# Mutations in a minibinder against a GyrI-like domain-containing protein

Target, a GyrI-like domain-containing protein: MKYQITERNEPERHLAVTRFTTTVAEISTRMGAAFATVFGYLAEHGIDPAGAPTAYYVMGEDTFEVRVGCEVRDPVKPDDPIEPFVLPAAVTLSTVHVGPYDDLPNAYDALGTRAGELGLTLDPMHMWEEYLTGPEVPPNSQRTEIHWPLAA

Starting minibinder: SEEEVREEMKKTFREISDKLLELFLNEKYDELRKYFDEAMEKFKEKFKDHPEEAEKFMKYLEIIYFPLMIMAEMIESGSESYPDLLRKVR

A model of the two together, with the target as the first chain:
């Protein structure tokens, strides 16, 4: 699979999120529940998403901290389990994966290879994904945007 | 009244979102897919006299449903999780 990989200056963004820490074994269940919680909250309170559904990851040794939500026009007030999150401005290597989510490792491999070709070091701790298409789109046409910050 | 319709939309939305999560957590993925399709059709028909607001709630239901289905597909296929893959690429 061929990827268009770009170095981008991603702006600071204000997200409404829910945050959890999880193991590999639990992440799929926790992630599904988190999306339902955040977007149920936004719908109930009439808060329009200003961007795509987003997952922001902080890698730990045995666990992962995950923030799930989306950009909002105005920062939300904390309302447990919903909280505001400032997604930091970053220089990233970014790409759009077109295809099934099972094939996402191909996109991450490509980002790593491209970083090596450019002499760049990717952040070992942080990255985020944006899910650009919905369930009405067939798996081979799904679009996932990956943003992998460069190491400081 | 408009207020009563809006409150019924919210109630119906909550019932659907709760059922989607229930089916996912109980690993009933085939039922989840079938239920979502049927629920979306019924929601659209029930609130057809208020199509703009109904479409807004239907979009939120899609946003809730889609990640559940991504996770279900990963579980059913035995695929590695995204965080584990990030460790490998480091």

All structures and binding effects described here were computed, not measured.

## Round 1: Glu62 to Asp and Phe66 to Leu

Both residues sat in the binder's third helix, facing a target loop. Glu62 rested on the target's Pro135, near the like charge of Glu136, while Phe66 touched Tyr101, Thr133, Gly134, Pro135 and Gln142. The pair of mutations was predicted to improve binding, and this design became the parent, the base for further mutations.

Asp62 kept the same neighbors, and Leu66 touched only Gly134 and Pro135. Smaller side chains may have fitted the loop more comfortably, but the contacts did not explain the gain, and neither mutation was tested alone.

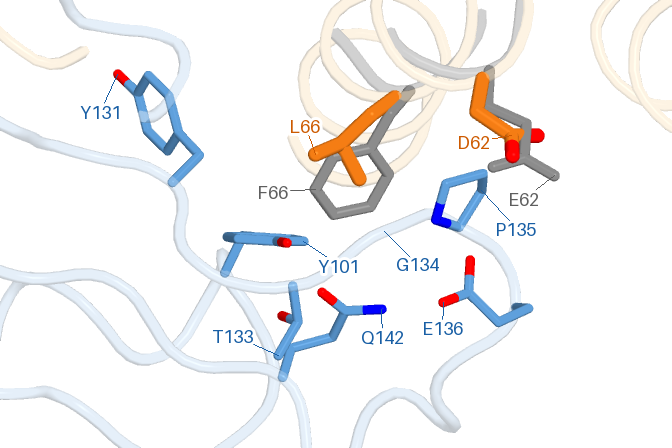
Phe66 to Leu and Glu62 to Asp near the target's Tyr101, Pro135 and Glu136, with old side chains in gray, new ones in orange and target residues in blue. Each close-up shows one of several predicted models, with close polar atoms joined by dashes; only those that persist from model to model count as bonds in the text.

## Round 2: Arg87 to Met

Arg87, in the binder's fourth helix, only grazed the target's Val24. Replacing it was predicted to be neutral, so the parent stayed. Met87 found no lasting partner, suggesting that the position contributed little to the interface.

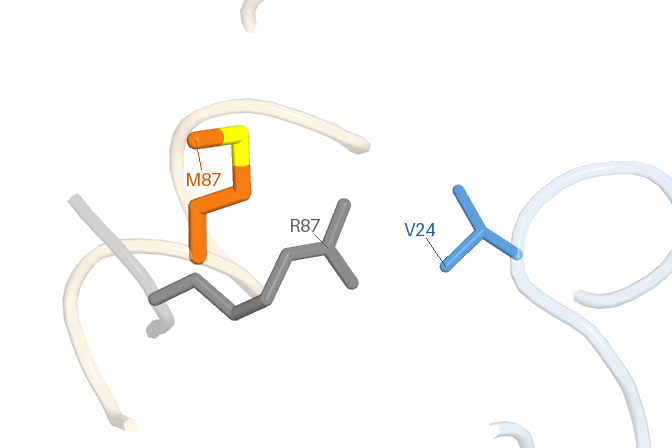
Arg87 to Met beside the target's Val24.

## Round 3: Ile75 to Thr, Tyr82 to Met and Pro83 to Ala

Ile75, in the third helix, lay against the target's Ser28. In the fourth helix, Tyr82 touched the target's Ile27 and Leu104, and Pro83 touched Val24, Ile27 and Phe64. Predicted affinity was much higher, and all three mutations were carried forward.

Thr75 made no stable contact, Met82 lay against Ile27 and Tyr101, and Ala83 just brushed Val24. Elsewhere, binder Tyr60, Leu86 and Lys88 gained contacts with target Phe39, Val24 and Pro105, respectively, while Ser79 stopped leaning on Asp102. Flexible methionine and helix-favoring alanine may have let the fourth helix settle better, though the credit belonged to the set.

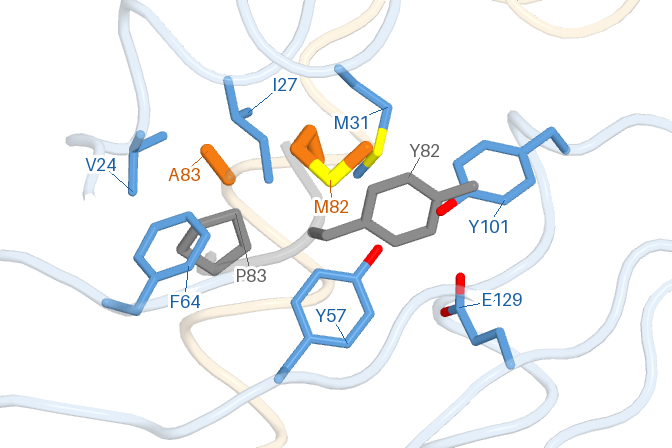
Tyr82 to Met and Pro83 to Ala among the target's Val24, Ile27, Phe64 and Tyr101.

## Round 4: Tyr60 to Trp, Ile64 to Tyr and Leu68 to Ser

These residues lined one face of the third helix. Tyr60 nestled among the target's Phe39, Leu42, Ala43 and Pro49 and hydrogen-bonded to the Ile47 backbone. Ile64 touched the target's Ala36 and Phe39, and Leu68 covered Gly32. By the model, the variant was far less likely to bind, and it was discarded.

No reliable bound arrangement emerged. Larger rings may have crowded the target helix, and serine would have offered little nonpolar cover for Gly32.

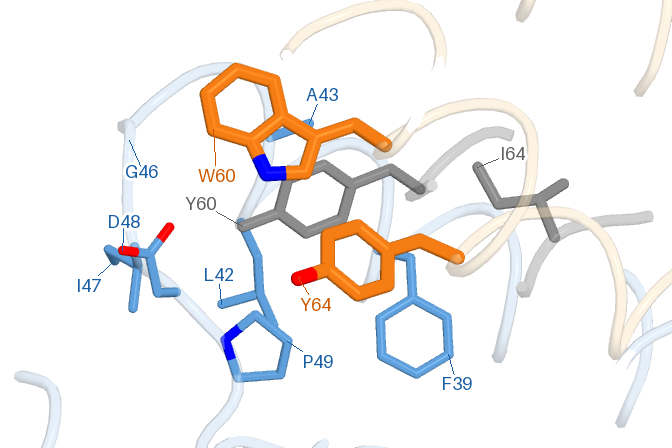
Tyr60 to Trp and Ile64 to Tyr near the target's Phe39, Leu42, Ala43 and Pro49.

## Round 5: Asp62 to Leu and Leu86 to Ile

Asp62 sat on the target's Pro135, close to Glu136, and Leu86 reached from the fourth helix to the target's Val24, Met59 and Phe64. The mutations were predicted to be strongly deleterious and were dropped.

The model could not place this binder with confidence, leaving no contacts to interpret. Isoleucine branches nearer the backbone than leucine and may have fitted the hydrophobic patch poorly, but Leu62 could equally have been responsible.

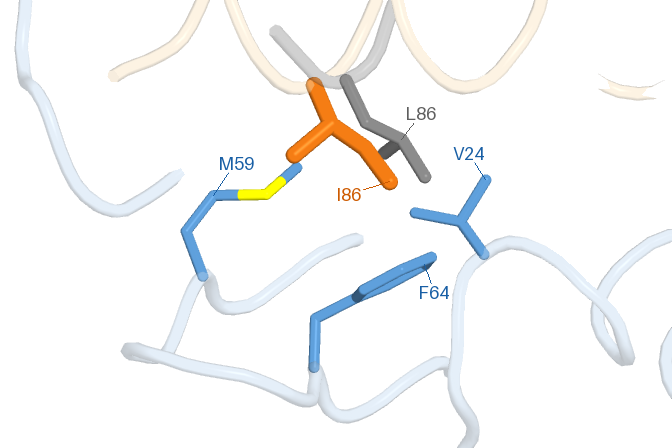
Leu86 to Ile beside the target's Val24, Met59 and Phe64.

## Round 6: Leu66 to Glu and Ser81 to Asp

Leu66 lay on the target's Gly134 and Pro135. Ser81, early in the fourth helix, touched the target's Pro105 and hydrogen-bonded to both the backbone and side chain of Asp102. Predicted affinity fell sharply, and the parent was kept.

Glu66 still touched the loop but brought a negative charge near Glu136. Asp81 lost the hydrogen bonds and sat close to Asp102. Repulsion at either acidic site, together with the lost bonds, was a plausible cause.

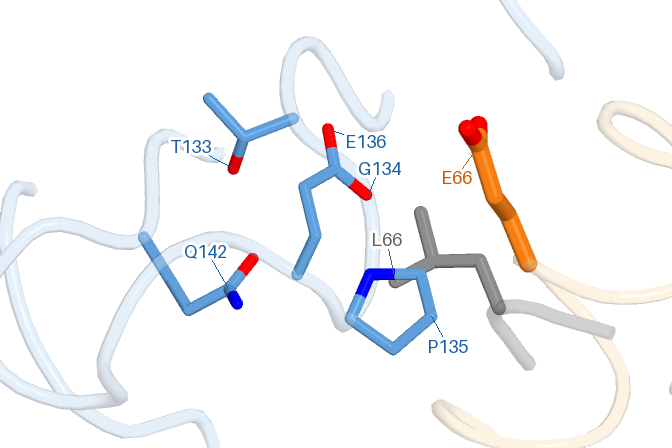
Leu66 to Glu near the target's Gly134, Pro135 and Glu136.

## Round 7: Ser79 to Gly

Ser79, in the loop before the fourth helix, hydrogen-bonded to the target's Asp102. This single mutation was predicted to destabilize the complex and was not kept.

Gly79 had no persistent contact, and binder Ser81 lost touch with target Pro105, although Arg90 gained a bond to the target's Glu61 backbone. The hydroxyl had probably helped anchor the loop, and glycine may also have made it more flexible.

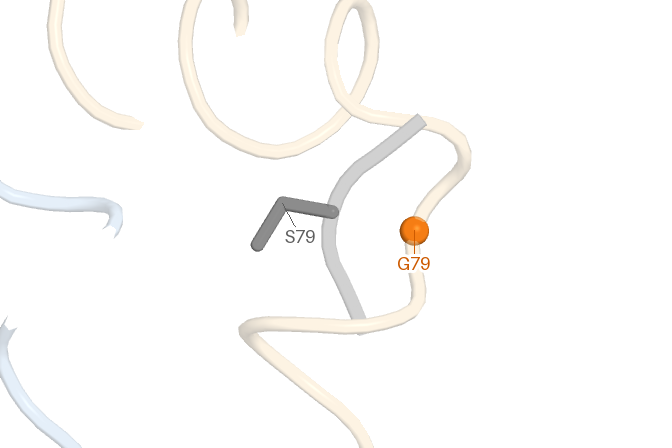
Ser79 to Gly, with the old binder laid onto the new pose and no target residue near enough to draw.

## Round 8: Met82 to Asp and Lys88 to Leu

Met82 touched the target's Ile27 and Tyr101. Farther along the fourth helix, Lys88 lay against the target's Pro105 and formed a salt bridge with Asp109. The model predicted that the pair would severely impair binding, so both were set aside.

Asp82 stayed by Ile27 and hydrogen-bonded to Ser28, but lost Tyr101. Leu88 kept its neighbors without the salt bridge. Placing a charge against a nonpolar surface and removing a charge pair may both have been costly.

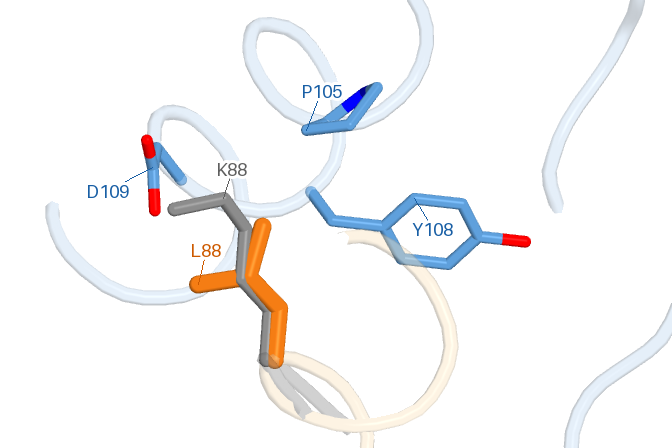
Lys88 to Leu beside the target's Pro105, Tyr108 and Asp109.

## Round 9: Phe13 to Tyr, Val89 to Tyr and Arg90 to Gln

Phe13, in the first helix, covered the target's Gly40 and Ala43. Val89 sat among the target's Met59, Tyr108, Met127 and Trp148, and the terminal Arg90 hydrogen-bonded to the Gly60 backbone. The variant had much lower predicted affinity and went no further.

Tyr13 bonded to the Phe39 backbone but left Gly40. Tyr89 kept Trp148, touched Gly112 and bonded to Asp109, while Gln90 touched Met59 and bonded to the Pro124 backbone. The new hydrogen bonds apparently did not offset lost packing, perhaps because tyrosine was too large for the valine's pocket.

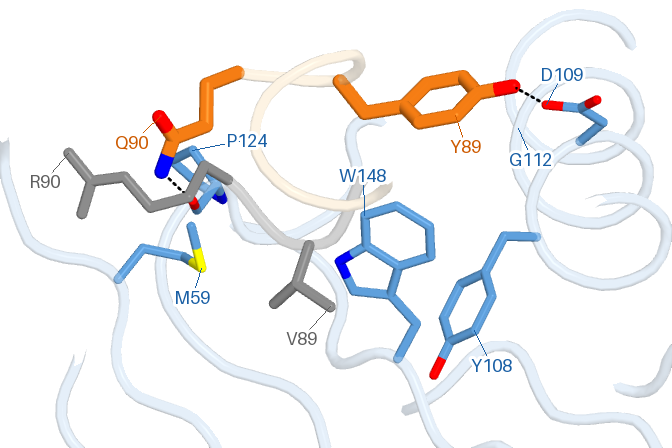
Val89 to Tyr and Arg90 to Gln near the target's Met59, Tyr108, Pro124 and Trp148, with the old binder laid onto the new pose.

## Round 10: Glu80 to Thr

Glu80, at the start of the fourth helix, had no regular contact with the target. The mutation was predicted to be deleterious, and the parent stood.

Thr80 had no partner either. Distant contacts shifted, with binder Lys10 and Tyr60 losing their packing against target Glu44 and Phe39 while others formed, but these changes gave no clear explanation.

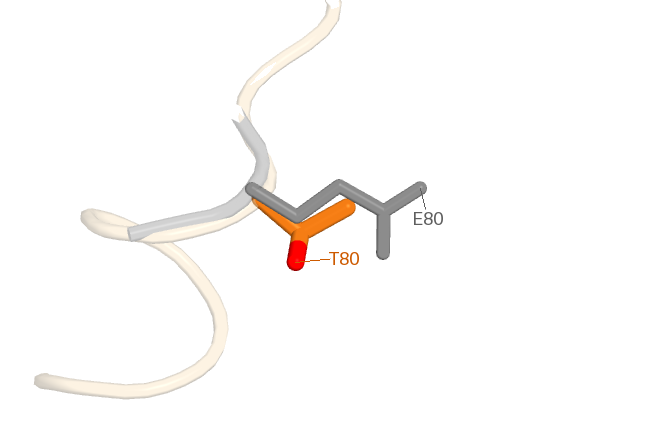
Glu80 to Thr, with no target residue near enough to draw.

## Round 11: Tyr60 to Phe

Tyr60 occupied the site formed by the target's Phe39, Leu42, Ala43 and Pro49, hydrogen-bonding to the Ile47 backbone. Removing its hydroxyl was predicted to stabilize the complex, and the variant became the new parent.

Phe60 kept the nonpolar contacts without the hydrogen bond, while binder Val89 lost contact with target Trp148. Ring packing seemed to matter most here, and the bond may not have repaid the cost of taking the hydroxyl out of water.

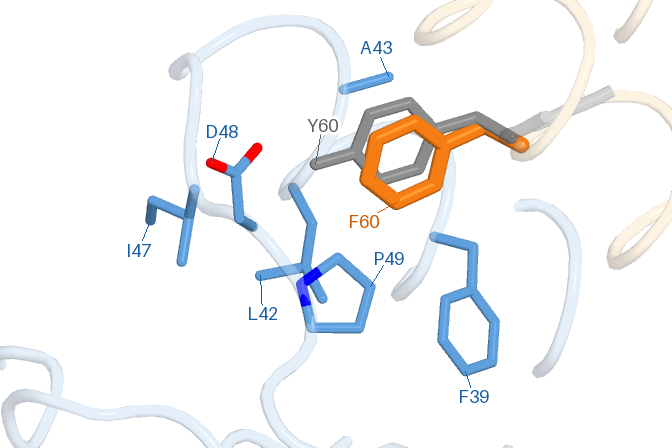
Tyr60 to Phe among the target's Phe39, Leu42, Ala43, Ile47 and Pro49.

## Round 12: Phe60 to Tyr and Leu66 to Gln

Phe60 touched the target's Phe39, Leu42, Ala43 and Pro49, and Leu66 rested on Pro135. Together the mutations made binding far less likely, by the model, and neither was retained.

Tyr60 regained its bond to Ile47 but lost Phe39, and Gln66 touched Gly134 and Pro135. The drop was larger than the gain in round 11, which suggested that Gln66 added to it. As with Glu66 earlier, a polar group may have been a poor match for the proline ring.

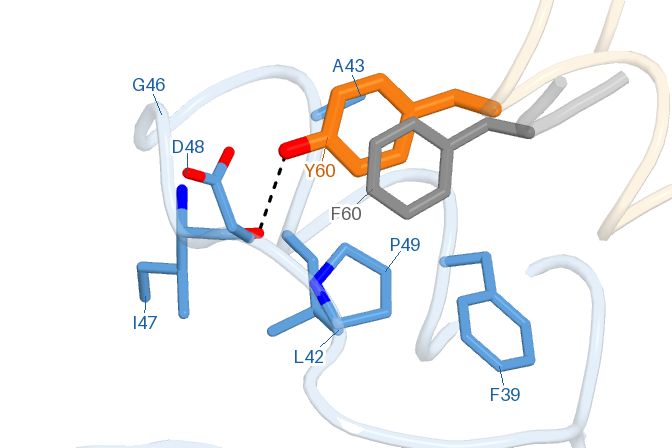
Phe60 to Tyr near the target's Phe39, Leu42, Ile47 and Pro49.

## Round 13: Asp84 to Arg and Leu85 to Tyr

In the fourth helix, Asp84 touched the target's Pro105, and Leu85 lay against Leu104 and Tyr108. Predicted affinity was lower, so the parent was unchanged.

Arg84 made no lasting contact. Tyr85 kept Tyr108, reached Met127 and hydrogen-bonded to Glu129, but left Leu104. The lost packing on Leu104 and Pro105 may have outweighed the new interactions.

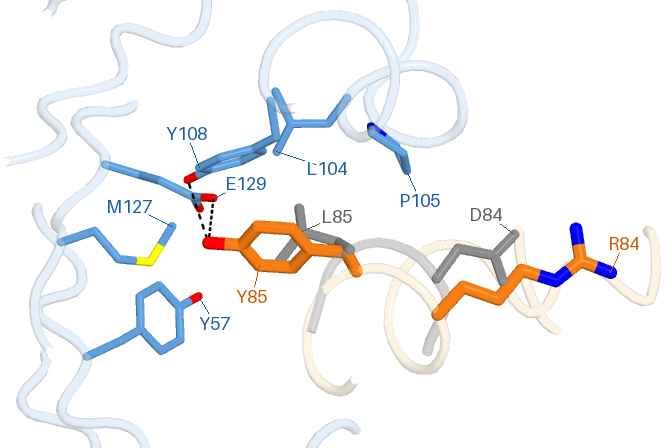
Leu85 to Tyr and Asp84 to Arg near the target's Leu104, Pro105, Tyr108 and Glu129.

## Round 14: Arg87 to Glu

Arg87 had no stable target partner in this parent. Reversing its charge left predicted affinity about the same, and the mutation was not adopted. Glu87 also made no steady contact, consistent with the tolerance of methionine here.

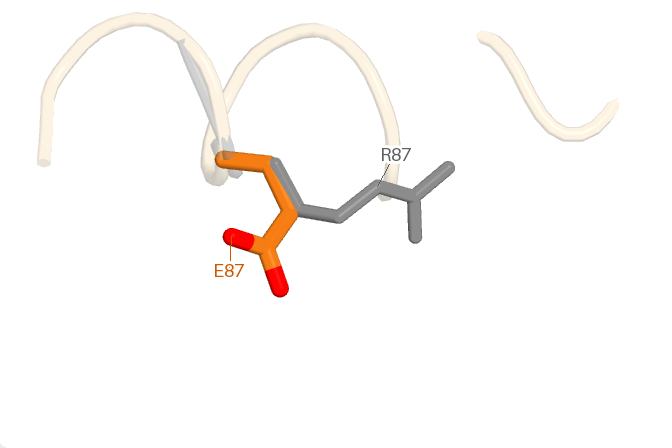
Arg87 to Glu, with no target residue within drawing range.

## Round 15: Arg14 to Gly, Leu21 to Phe and Phe57 to Leu

In the first helix, Arg14 formed a salt bridge with the target's Glu44, and Leu21 touched Ala33. Phe57, in the third helix, lay on the target's Ala43. The combination was predicted to impair binding greatly and was rejected.

No dependable pose was obtained. Glycine removed the charge needed for the salt bridge and could have weakened the helix, while the two size changes may have upset packing against the target's alanines.

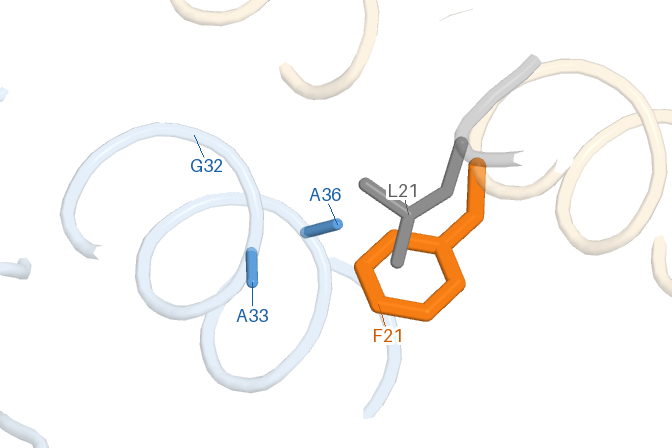
Leu21 to Phe beside the target's Gly32, Ala33 and Ala36.

## Round 16: Lys88 to Arg

Lys88 touched the target's Pro105 and paired with Asp109. The exchange was predicted to be neutral, and lysine stayed. Arg88 reproduced both the packing and the salt bridge, so either long, positive side chain appeared suitable.

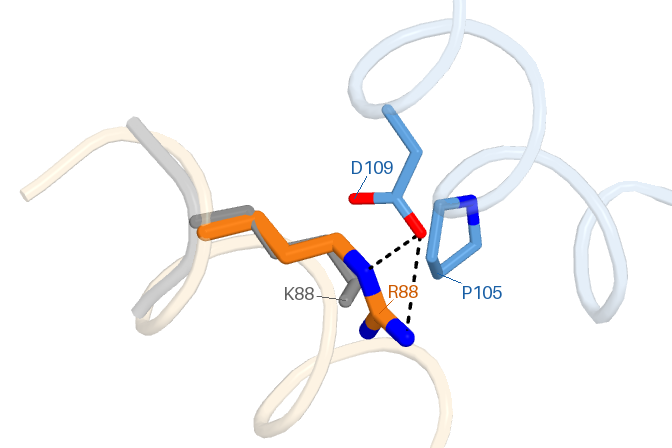
Lys88 to Arg beside the target's Pro105 and Asp109.

## Round 17: Glu80 to Thr

Glu80 still lacked a steady target contact in the parent carrying Phe60. This time the mutation had no clear predicted effect on binding, and it was not carried forward.

Thr80 remained unengaged, although binder Ser81 gained a hydrogen bond to target Asp102. The contacts did not explain the difference from round 10, so that earlier penalty may not have been general.

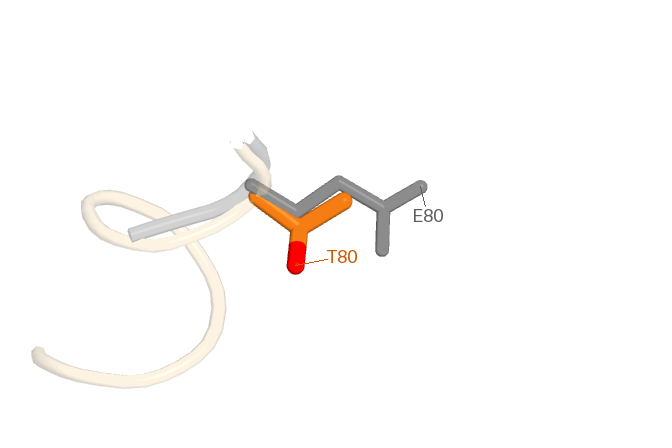
Glu80 to Thr, with no target residue close enough to be shown.

## The resulting design

The best design came from round 11 and carried Tyr60 to Phe, Glu62 to Asp, Phe66 to Leu, Ile75 to Thr, Tyr82 to Met and Pro83 to Ala. Its interface was modelled with confidence, and its predicted affinity was far higher than that of the starting design.

Final sequence: SEEEVREEMKKTFREISDKLLELFLNEKYDELRKYFDEAMEKFKEKFKDHPEEAEKFMKFLDIIYLPLMIMAEMTESGSESMADLLRKVR

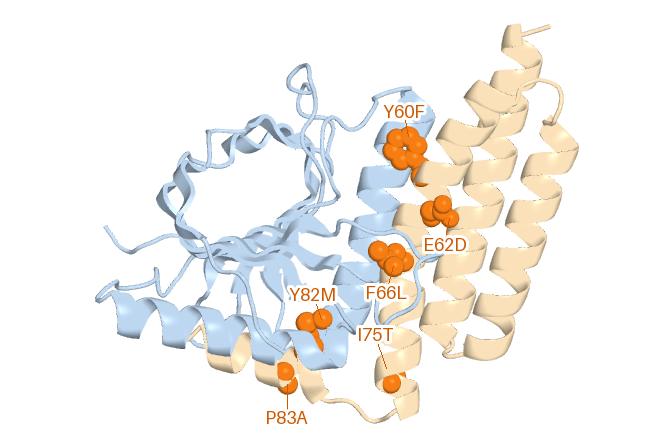
The final complex, with the target in pale blue, the binder in pale orange and side chains that differ from the start as orange spheres.

## What the target wants from a binder

The predictions favored nonpolar cover for the target helix running through Gly32, Ala36, Phe39 and Ala43. Binder Phe13, Leu21, Phe57, Phe60, Ile63, Ile64 and Leu68 supplied it, and a single mutation showed that position 60 preferred phenylalanine to tyrosine. Leucine at binder position 66 suited the target's Pro135.

On the fourth helix, the favored designs had moderately sized hydrophobic side chains: Met82 against target Ile27, Leu85 against Leu104 and Tyr108, Leu86 against Val24 and Phe64, and Val89 against Met59, Tyr108 and Met127. Small Ala83 accompanied them.

The favored polar contacts addressed the target's acidic residues: binder Ser79 and Ser81 with Asp102, Arg14 with Glu44, and lysine or arginine at 88 with Asp109. Binder position 87 tolerated every residue tried.

The predictions argued against removing the Ser79 hydroxyl, adding negative charge near the target's Asp102 or Glu136, putting polar groups at binder positions 66 or 82, and introducing larger rings into the packed sites. Apart from Ser79, those warnings rested on combined mutations, so the individual causes remained uncertain. Extra hydrogen bonds did not rescue variants that had lost nonpolar packing.